User: My target is a peptidyl-prolyl cis-trans isomerase from Actinomycetota, possibly a single domain of it, and my binder is a nanobody.

Target: MAASAGSTTTVDPNAPTTTAPAKPEVNIPATLPESLVITTLVEGTGEAAKVGDTISVHYVGVLSADGTEFDNSYDRGEPFSFVLGQGSVIEGWDQGLVGAQVGSRIQLDIPAELAYGAQQKGSVIGPNSPLTFVIDVMAITPA

Starting nanobody: QVQLQESGGGLVQAGGSLRLSCAASGNIIGYNTMGWYRQAPGKEREFVAAINYRGTPDYADSVKGRFTISRDNAKNTVYLQMNSLKPEDTAVYYCASLYMGYWGQGTQVTVSS

Backbone model:
């Protein structure tokens, strides 16, 4: 992790201290995933996310095959929020983020059938493309 | 909850033009890659065009040079300008977030010869 020189931040013990983490480097798996693989890169704390909770995340998504990035929220500066387990995101997210905690960084290696399947998504994501995401859980709002 | 609503469809003669609009109820357009898909009767839904948060467009080969995607973040709206329309462009056109699961209800475009 890069260190910031010349800056001192005093944490207010009564305020949330959720600062958006820096966009991570994504280390794609050595072999294309045949099933969902969930890897916790940084442990979070607090209540685990459940189906029906609203989850706010930063994320970066790349092709598992070669690491080509197709989307990220860090450069936009706004987390993405969704209701877990409602089919508003790809199945790999709905399955992989159950149990996540605020402050965690999670890598999801997602086979194509739990991503977009045979569907082309723009010019970058071709049919039957496994995807790798690194996801920072910023907030969980219970149902 | 994000809702996407398409408008601007209709009947047009071959060679004509239409402009589709997609209005969002949430603050989604400026933060996501937005796109248009279409589905003709008996066919699978297919990608038409997308625009990312930086304004960079992406097009299916079948529409390059004829269709232009744009957005207006202040109005929370994405547009698809469709020129030189052909009968094979006849379809229901859907606005969507390209990578997320938000879809509009669709608007019919019919191109008569």
């Amino acid at each position: 992790m890069a260190a910031s020189a010349g800056s001192t931040t005093t944490v207010d013990p009564n305020a949330p201290t959720t600062t958006a983490p820096a966009k991570p480097e994504v280390n794609i798996p050595a072999t294309l995933p045949e099933s969902l693989v969930i890897t916790t890169l940084v442990e979070g704390t607090g209540e685990a996310a459940k189906v029906g909770d609203t989850i706010s995340v930063h994320y970066v998504g790349v092709l598992s095959a070669d690491g080509t990035e197709f989307d990220n929220s860090y450069d936009r500066g706004e987390p993405f929020s969704f209701v877990l387990g409602q089919g508003s995101v790809i199945e790999g997210w709905d399955q992989g983020l159950v149990g996540a905690q605020v402050g965690s960084r999670i890598q999801l290696d997602i086979p194509a059938e739990l991503a977009y399947g045979a569907q082309q998504k723009g010019s970058v994501i071709g049919p039957n493309s496994p995807l790798t995401f690194v996801i920072d859980v910023m907030a969980i709002t219970p149902a | 909850q994000v809702q996407l609503q398409e408008s601007g469809g209709g009947l047009v003669q071959a060679g004509g033009s239409l402009r589709l609009s997609c209005a969002a109820s949430g603050n989604i357009i400026g933060y996501n890659t937005m796109g248009w898909y279409r589905q003709a009767p008996g066919k699978e839904r297919e990608f038409v065009a997308a625009i990312n948060y930086r304004g960079t467009p992406d097009y299916a080969d079948s529409v390059k040079g004829r269709f232009t995607i744009s957005r207006d973040n202040a109005k929370n709206t994405v547009y698809l300008q469709m020129n030189s329309l052909k009968p094979e462009d006849t379809a229901v056109y859907y606005c969507a977030s390209l990578y997320m699961g938000y879809w509009g209800q669709g608007t019919q475009v019919t191109v008569s010869s």

Where does the nanobody sit?

Expert: It sits against the target's aromatic residues Tyr59, Phe70, Phe80 and Tyr116, between a charged stretch (Asp75, Arg76, Glu78) and a loop running through Lys121 to Ile125. All structures here are predicted, and every outcome is computed from their interfaces rather than measured. Numbering is sequential along each chain and follows no antibody scheme.

User: What does Y31Q do as a first step?

Expert: Tyr31 in CDR1 rests against the target's Arg76 and Glu78, and its backbone hydrogen-bonds to Arg76. The edit is predicted to be neutral, so the start remains the running best. Gln31 keeps the backbone bond and adds a hydrogen bond to Glu78, which may offset the lost ring packing.

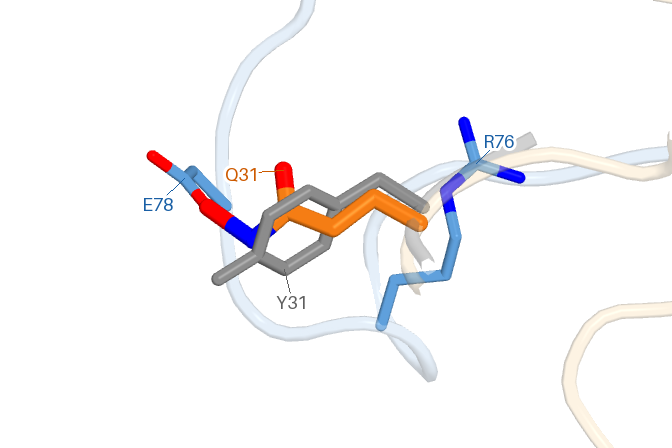
Y31Q is shown with the old side chain in gray, the new one in orange, and target Arg76 and Glu78 in blue. These views use one predicted model apiece and draw its polar contacts as dashes; the text follows the consensus of the predictions, so the two can differ.

User: What about D58S with Y99R?

Expert: Asp58 in CDR2 hydrogen-bonds to the target's Ser123. Tyr99 in CDR3 nestles among target Phe70, Asp71, Tyr116 and Ile125, with its backbone bonded to Tyr116. The pair is computed to be unfavorable and is dropped. The nanobody cannot be placed reliably. Arginine may suit that largely nonpolar pocket poorly, but either edit could be responsible.

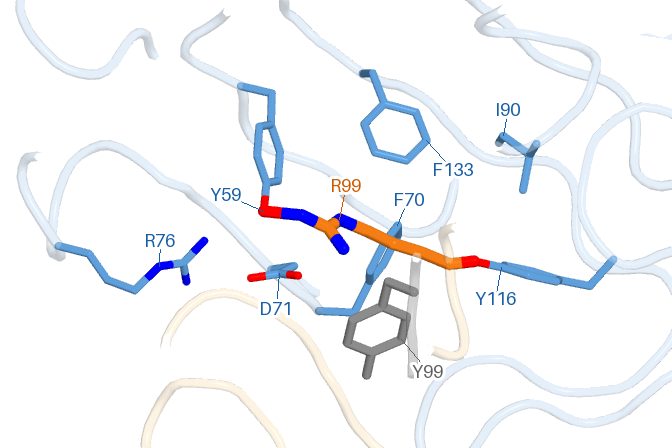
Y99R is shown with target residues including Tyr59, Phe70, Asp71 and Tyr116.

User: And L98I with Y99K?

Expert: Leu98 in CDR3 hydrogen-bonds through its backbone to the target's Lys121, while Tyr99 fills the pocket just described. This variant is less likely to bind, by the model, and the start stays in place. Its binding geometry is uncertain. Trading a ring for a flexible, charged chain is a plausible cost, though it cannot be separated from L98I.

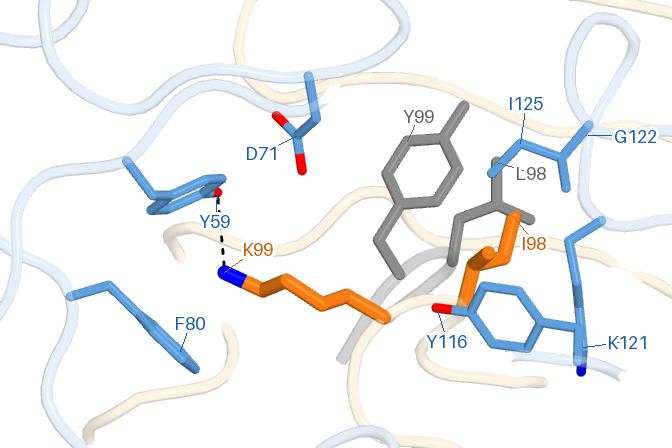
L98I and Y99K appear with target Asp71, Tyr116, Lys121 and Ile125.

User: How does Y102I fare?

Expert: Tyr102, at the end of CDR3, has no consistent contact with the target in this design. The edit is predicted to be damaging and is not kept. No dependable pose emerges, and the contacts do not explain the loss.

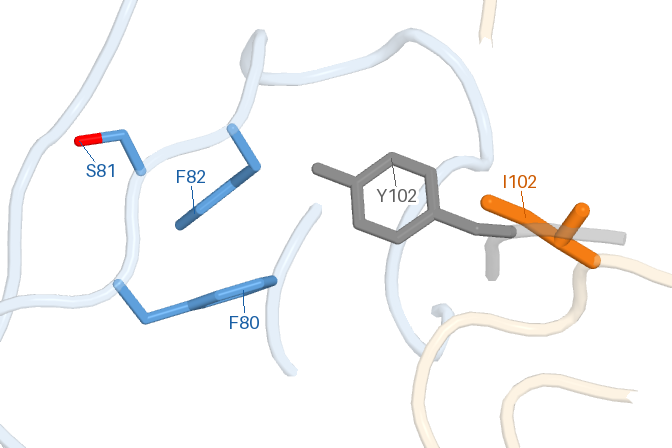
Y102I is drawn with target Phe80, Ser81 and Phe82.

User: What happens with N32H?

Expert: Asn32 in CDR1 only grazes the target's Arg76 and Phe80. The edit is predicted to be strongly beneficial, and this design becomes the running best. His32 lies against Phe80, and the neighboring binder residue Tyr31 gains a hydrogen bond to the backbone of target Glu78. The histidine ring probably offers Phe80 a broader surface than the small amide does.

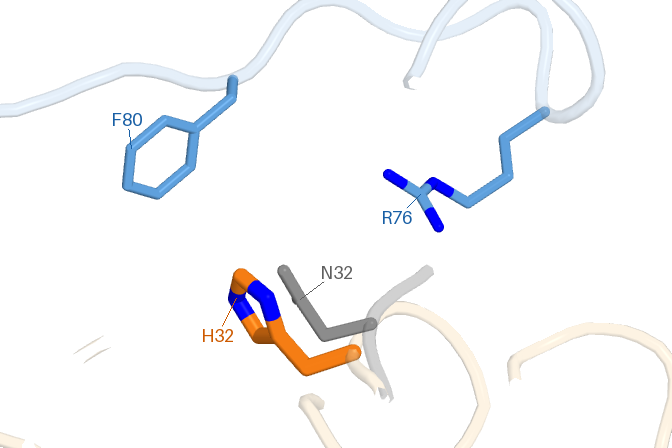
N32H appears with target Arg76 and Phe80.

User: With His32 in place, what does Y99I do?

Expert: Tyr99 still sits against the target's Phe70, Asp71, Tyr116 and Ile125. Isoleucine is predicted to destabilize the complex greatly, so tyrosine stays. The nanobody shifts, with Ile99 meeting target Phe80, Trp93 and Phe133 and bonding backbone to backbone with Ile90. Framework Tyr37 and Phe47 gain contacts with the target's loop, but binder Tyr31 and Asp58 lose their bonds to the backbones of Glu78 and Ser123. A short, branched side chain apparently cannot hold the ring's place.

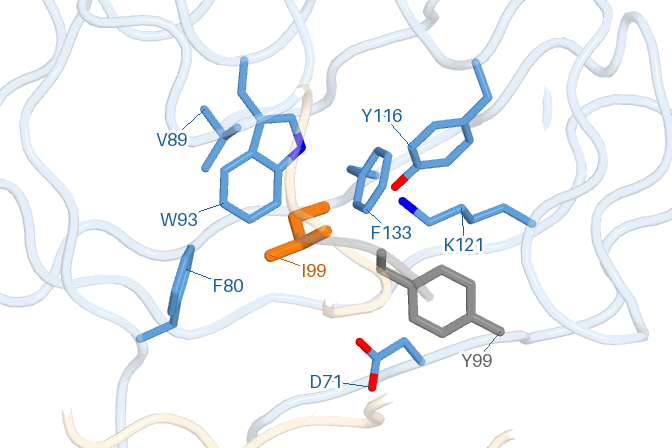
Y99I is shown with target residues including Phe80, Trp93, Tyr116 and Phe133.

User: What about Y31F?

Expert: Tyr31 now touches the target's Arg76, Glu78 and Phe80 and hydrogen-bonds to the backbones of the latter two. The edit is computed to be unfavorable and is set aside. Phe31 retains the packing and the backbone bond to Arg76, and also reaches target Pro79, but the bonds to Glu78 and Phe80 vanish. Together with the tolerated glutamine earlier, this suggests that a hydrogen-bonding side chain is useful here.

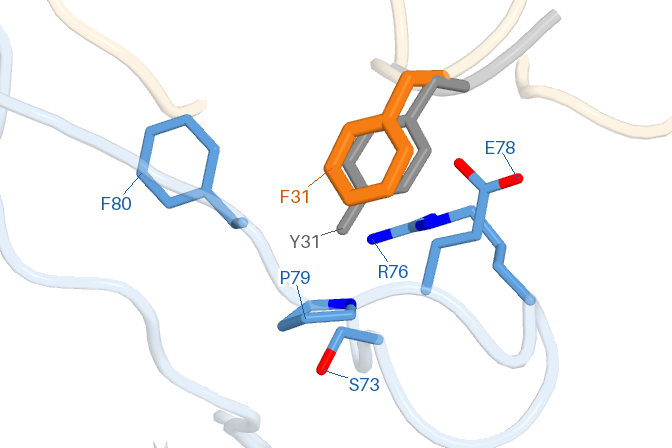
Y31F is drawn with target Arg76, Glu78, Pro79 and Phe80.

User: And R54V?

Expert: Arg54 in CDR2 forms a salt bridge with the target's Asp75. Valine is predicted to be highly deleterious, leaving the running best unchanged. Val54 makes no lasting contact, and binder Tyr31 loses its bond to the Glu78 backbone. The charge pair likely anchors this edge of the interface, which a short, nonpolar side chain cannot do.

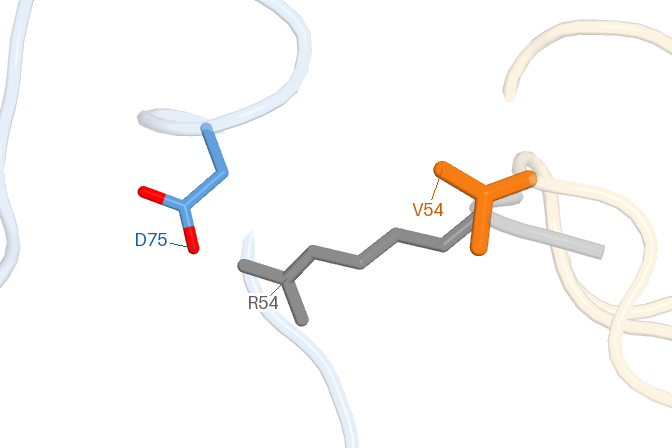
R54V is shown with target Asp75.

User: What if the step combines N27Q and R54T?

Expert: Asn27 in CDR1 has no regular target partner, whereas Arg54 pairs with Asp75. By the model, this variant is much less likely to bind, and it is discarded. The nanobody moves, and neither new residue holds a contact. Losing the salt bridge is the likelier cause, given R54V, although N27Q may contribute.

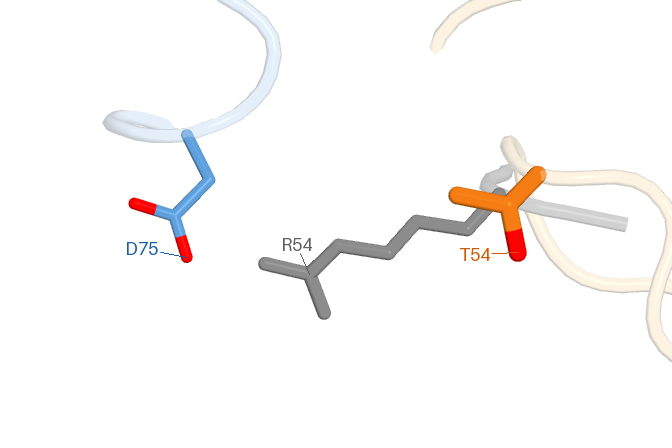
R54T is shown with target Asp75.

User: How about L98T with Y102N?

Expert: Leu98 has its backbone bond to target Lys121, and Tyr102 still lacks a stable contact. Together the edits are predicted to be severely damaging, so neither is kept. The pose is too uncertain to read. Both edits replace bulky side chains with smaller polar ones, which might unsettle CDR3, but the contacts cannot confirm that.

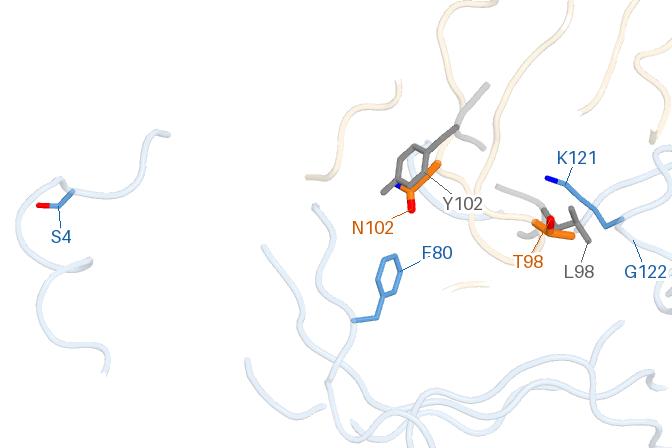
L98T and Y102N appear with target Phe80, Lys121 and Gly122.

User: And Y53D with L98F?

Expert: Tyr53 in CDR2 leans on the target's Asp75 and Arg76 and hydrogen-bonds to Asp75, while Leu98 bonds to Lys121. The combination is computed to be very unfavorable and is rejected. No reliable arrangement is found. Asp53 might repel Asp75, or Phe98 might crowd the target's loop, and this step cannot distinguish the two.

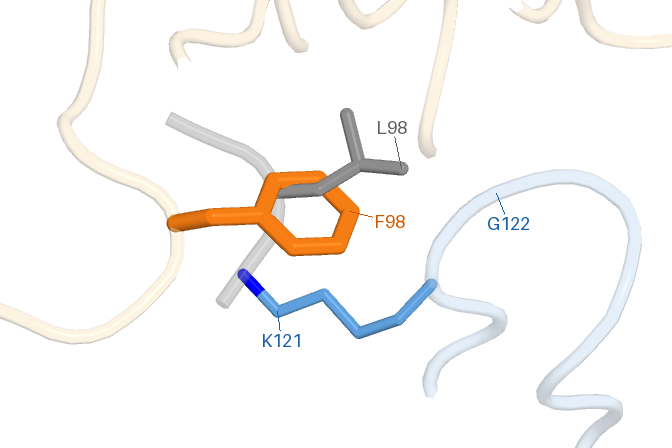
L98F is drawn with target Lys121 and Gly122.

User: What do I29Q and G101N do together?

Expert: Neither Ile29 in CDR1 nor Gly101 in CDR3 engages the target consistently. The pair is predicted to be advantageous, and both edits join His32 in the running best. In a shifted pose, Gln29 touches target Phe80 and bonds to the Ser81 backbone. Asn101 hydrogen-bonds to the backbone of target Gly87 and lies against Ser88, pairing backbones with it.

Elsewhere, binder His32 reaches Arg76 and Tyr99 bonds to the Phe70 backbone, while Tyr31 gives up its Arg76 contacts and its Glu78 backbone bond. The new polar contacts plausibly outweigh those losses, but neither edit can take the credit alone.

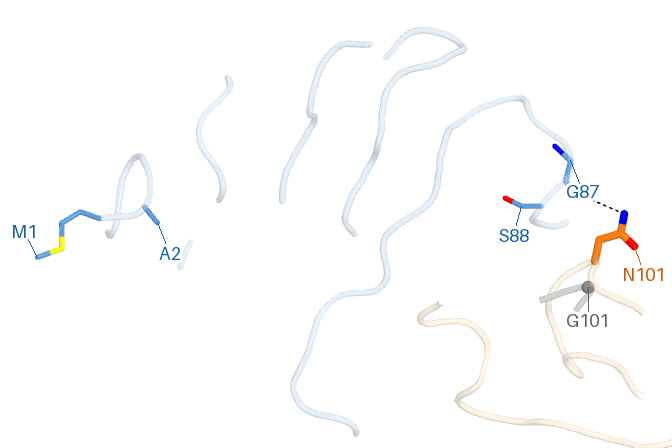
G101N is shown with target residues including Gly87 and Ser88.

User: What does M100F do on that design?

Expert: Met100 in CDR3 touches the target's Phe80 and Ser88. The edit is predicted to stabilize the complex and is carried forward. Phe100 settles among target Tyr59, Phe80, Val89 and Trp93. Binder Tyr31 recovers its backbone bond to Arg76 and rests on Glu78, while His32 leaves Arg76. A rigid ring probably fills this aromatic hollow better than flexible methionine.

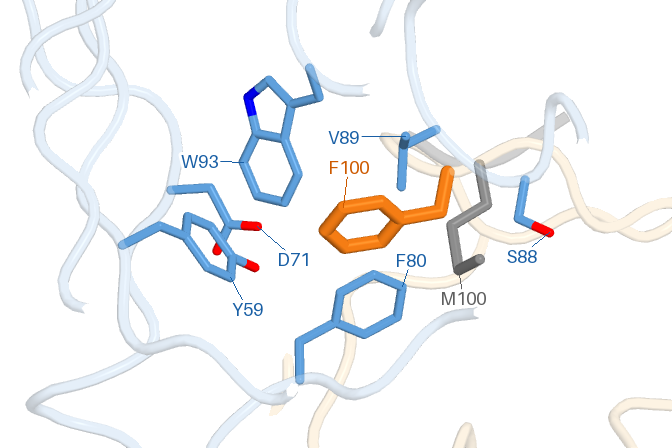
M100F appears with target Tyr59, Phe80, Val89 and Trp93.

User: What about Y99N?

Expert: Tyr99 now contacts the target's Phe70, Asp71 and Ile125, with hydrogen bonds to the Phe70 backbone and to Tyr116. Asparagine makes binding far less likely, by the model, and is not adopted. The nanobody has no trustworthy placement. A small amide presumably cannot span the space that the ring fills.

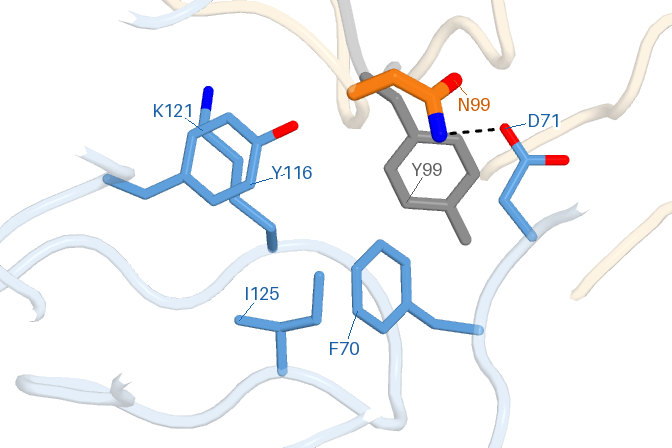
Y99N is drawn with target Phe70, Asp71, Tyr116, Lys121 and Ile125.

User: How does Y102I fare on the current running best?

Expert: Here Tyr102 lies against the target's Phe80 and Ser88. The edit is predicted to be strongly deleterious, so Tyr102 remains. Ile102 has no steady partner, binder Phe100 loses Trp93, and Asn101 loses its hydrogen bonds to Gly87 and Ser88. The tyrosine seems to brace its CDR3 neighbors, a role that could also account for the earlier loss, when it had no direct contact.

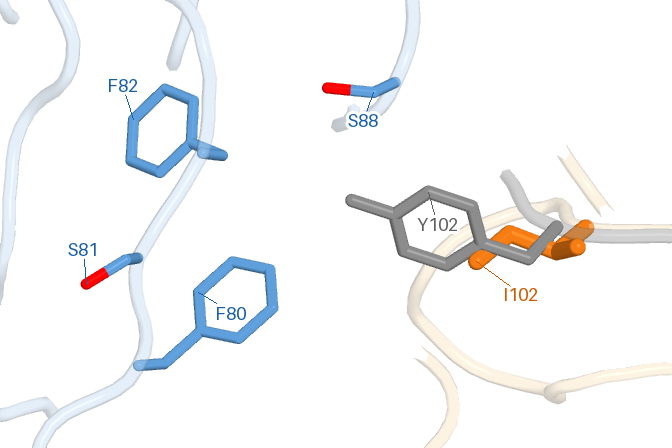
Y102I appears with target Phe80, Ser81, Phe82 and Ser88.

User: And Y53A?

Expert: Tyr53 now rests on the target's Arg76. Alanine is computed to be unfavorable, and the running best stands. Ala53 still touches Arg76, binder Tyr31 gains packing there, and Asn27 bonds to the backbone of target Ser81. These contacts do not readily explain the loss, though a methyl group likely covers less of the arginine than a ring does.

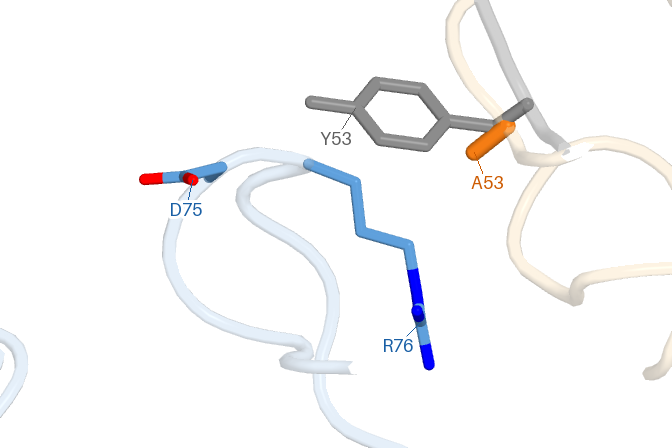
Y53A is shown with target Asp75 and Arg76.

User: What about Y99T with Y102I?

Expert: Tyr99 occupies the pocket by target Phe70, Asp71 and Ile125, and Tyr102 covers Phe80 and Ser88. This step is predicted to destabilize the complex sharply and is dropped. No clear pose results. The loss fits the other replacements at both positions, though each edit's share is unknown.

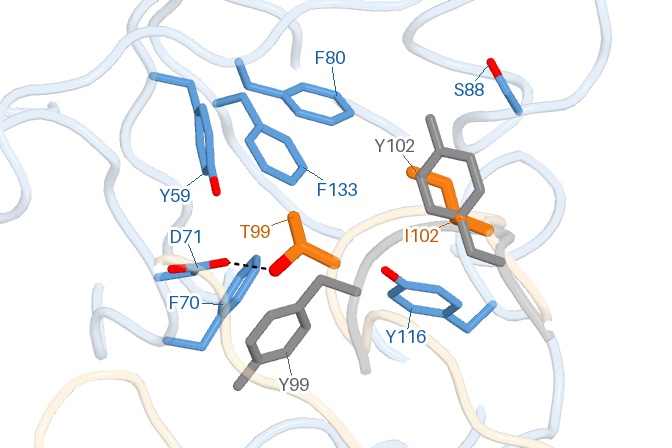
Y99T and Y102I appear with target residues including Phe70, Asp71, Phe80 and Ser88.

User: What does Y99W do?

Expert: Tyr99 has the same pocket contacts, including its hydrogen bond to the backbone of target Phe70. Tryptophan is predicted to be damaging and is not retained. Trp99 preserves the packing and the backbone bond to Tyr116, reaches Lys121 and hydrogen-bonds to Asp71. However, the Phe70 bond disappears, and binder Leu98 no longer presses against Lys121. The loss is milder than with isoleucine or asparagine, suggesting that a ring helps but that tyrosine's size and hydroxyl fit better.

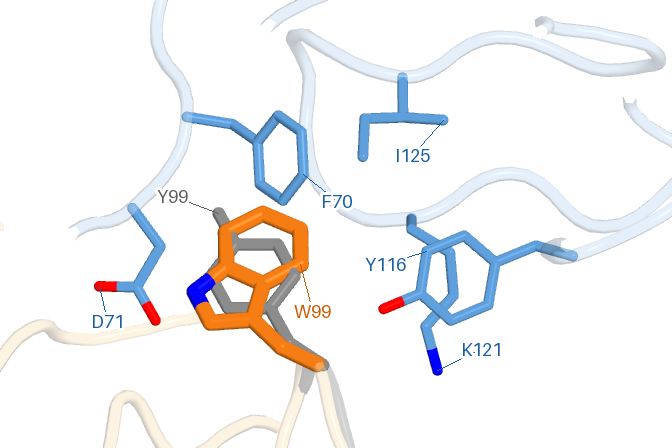
Y99W is drawn with target Phe70, Asp71, Tyr116, Lys121 and Ile125.

User: Which design is best overall?

Expert: The one carrying I29Q, N32H, M100F and G101N. By the model, it is far more likely to bind than the start, and its interface is predicted with confidence.

Final nanobody: QVQLQESGGGLVQAGGSLRLSCAASGNIQGYHTMGWYRQAPGKEREFVAAINYRGTPDYADSVKGRFTISRDNAKNTVYLQMNSLKPEDTAVYYCASLYFNYWGQGTQVTVSS

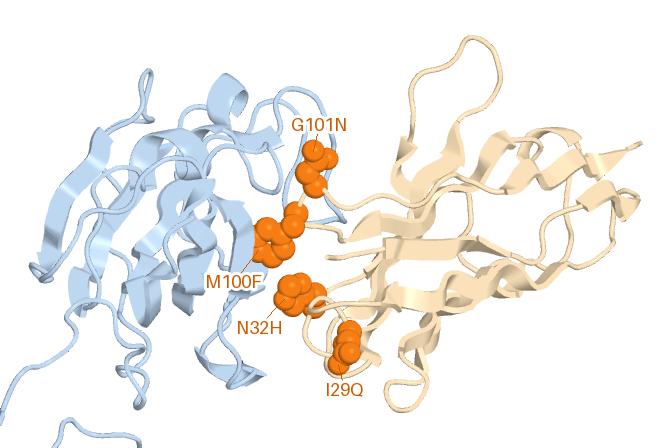
The whole final complex shows the target in pale blue and the binder in pale orange, with side chains that differ from the start as orange spheres.

User: What does this target want from a binder?

Expert: The predictions favor an aromatic CDR3, with tyrosine at 99 beside the target's Phe70 and Asp71, phenylalanine at 100 in the hollow lined by Tyr59 and Trp93, and tyrosine at 102 against Phe80 and Ser88. In CDR1 they favor histidine at 32, also against Phe80, and a side chain able to hydrogen-bond at 31. Asn101 bonds to target Gly87 and Ser88, though its benefit is seen only together with Gln29, which has no steady contact in the final complex.

Around that core, they favor arginine at 54, which pairs with target Asp75 in earlier designs although the bridge is not among the final contacts, and tyrosine over alanine at 53. Binder Tyr37, Phe47, Asp58 and Leu98 hold the target's loop from Gln120 to Ser123, but none is edited alone, so their side-chain needs remain open.

The predictions argue against replacing Tyr99, even with a larger ring, shrinking Tyr102 or Tyr53, removing the charge at 54, or stripping the hydroxyl from Tyr31.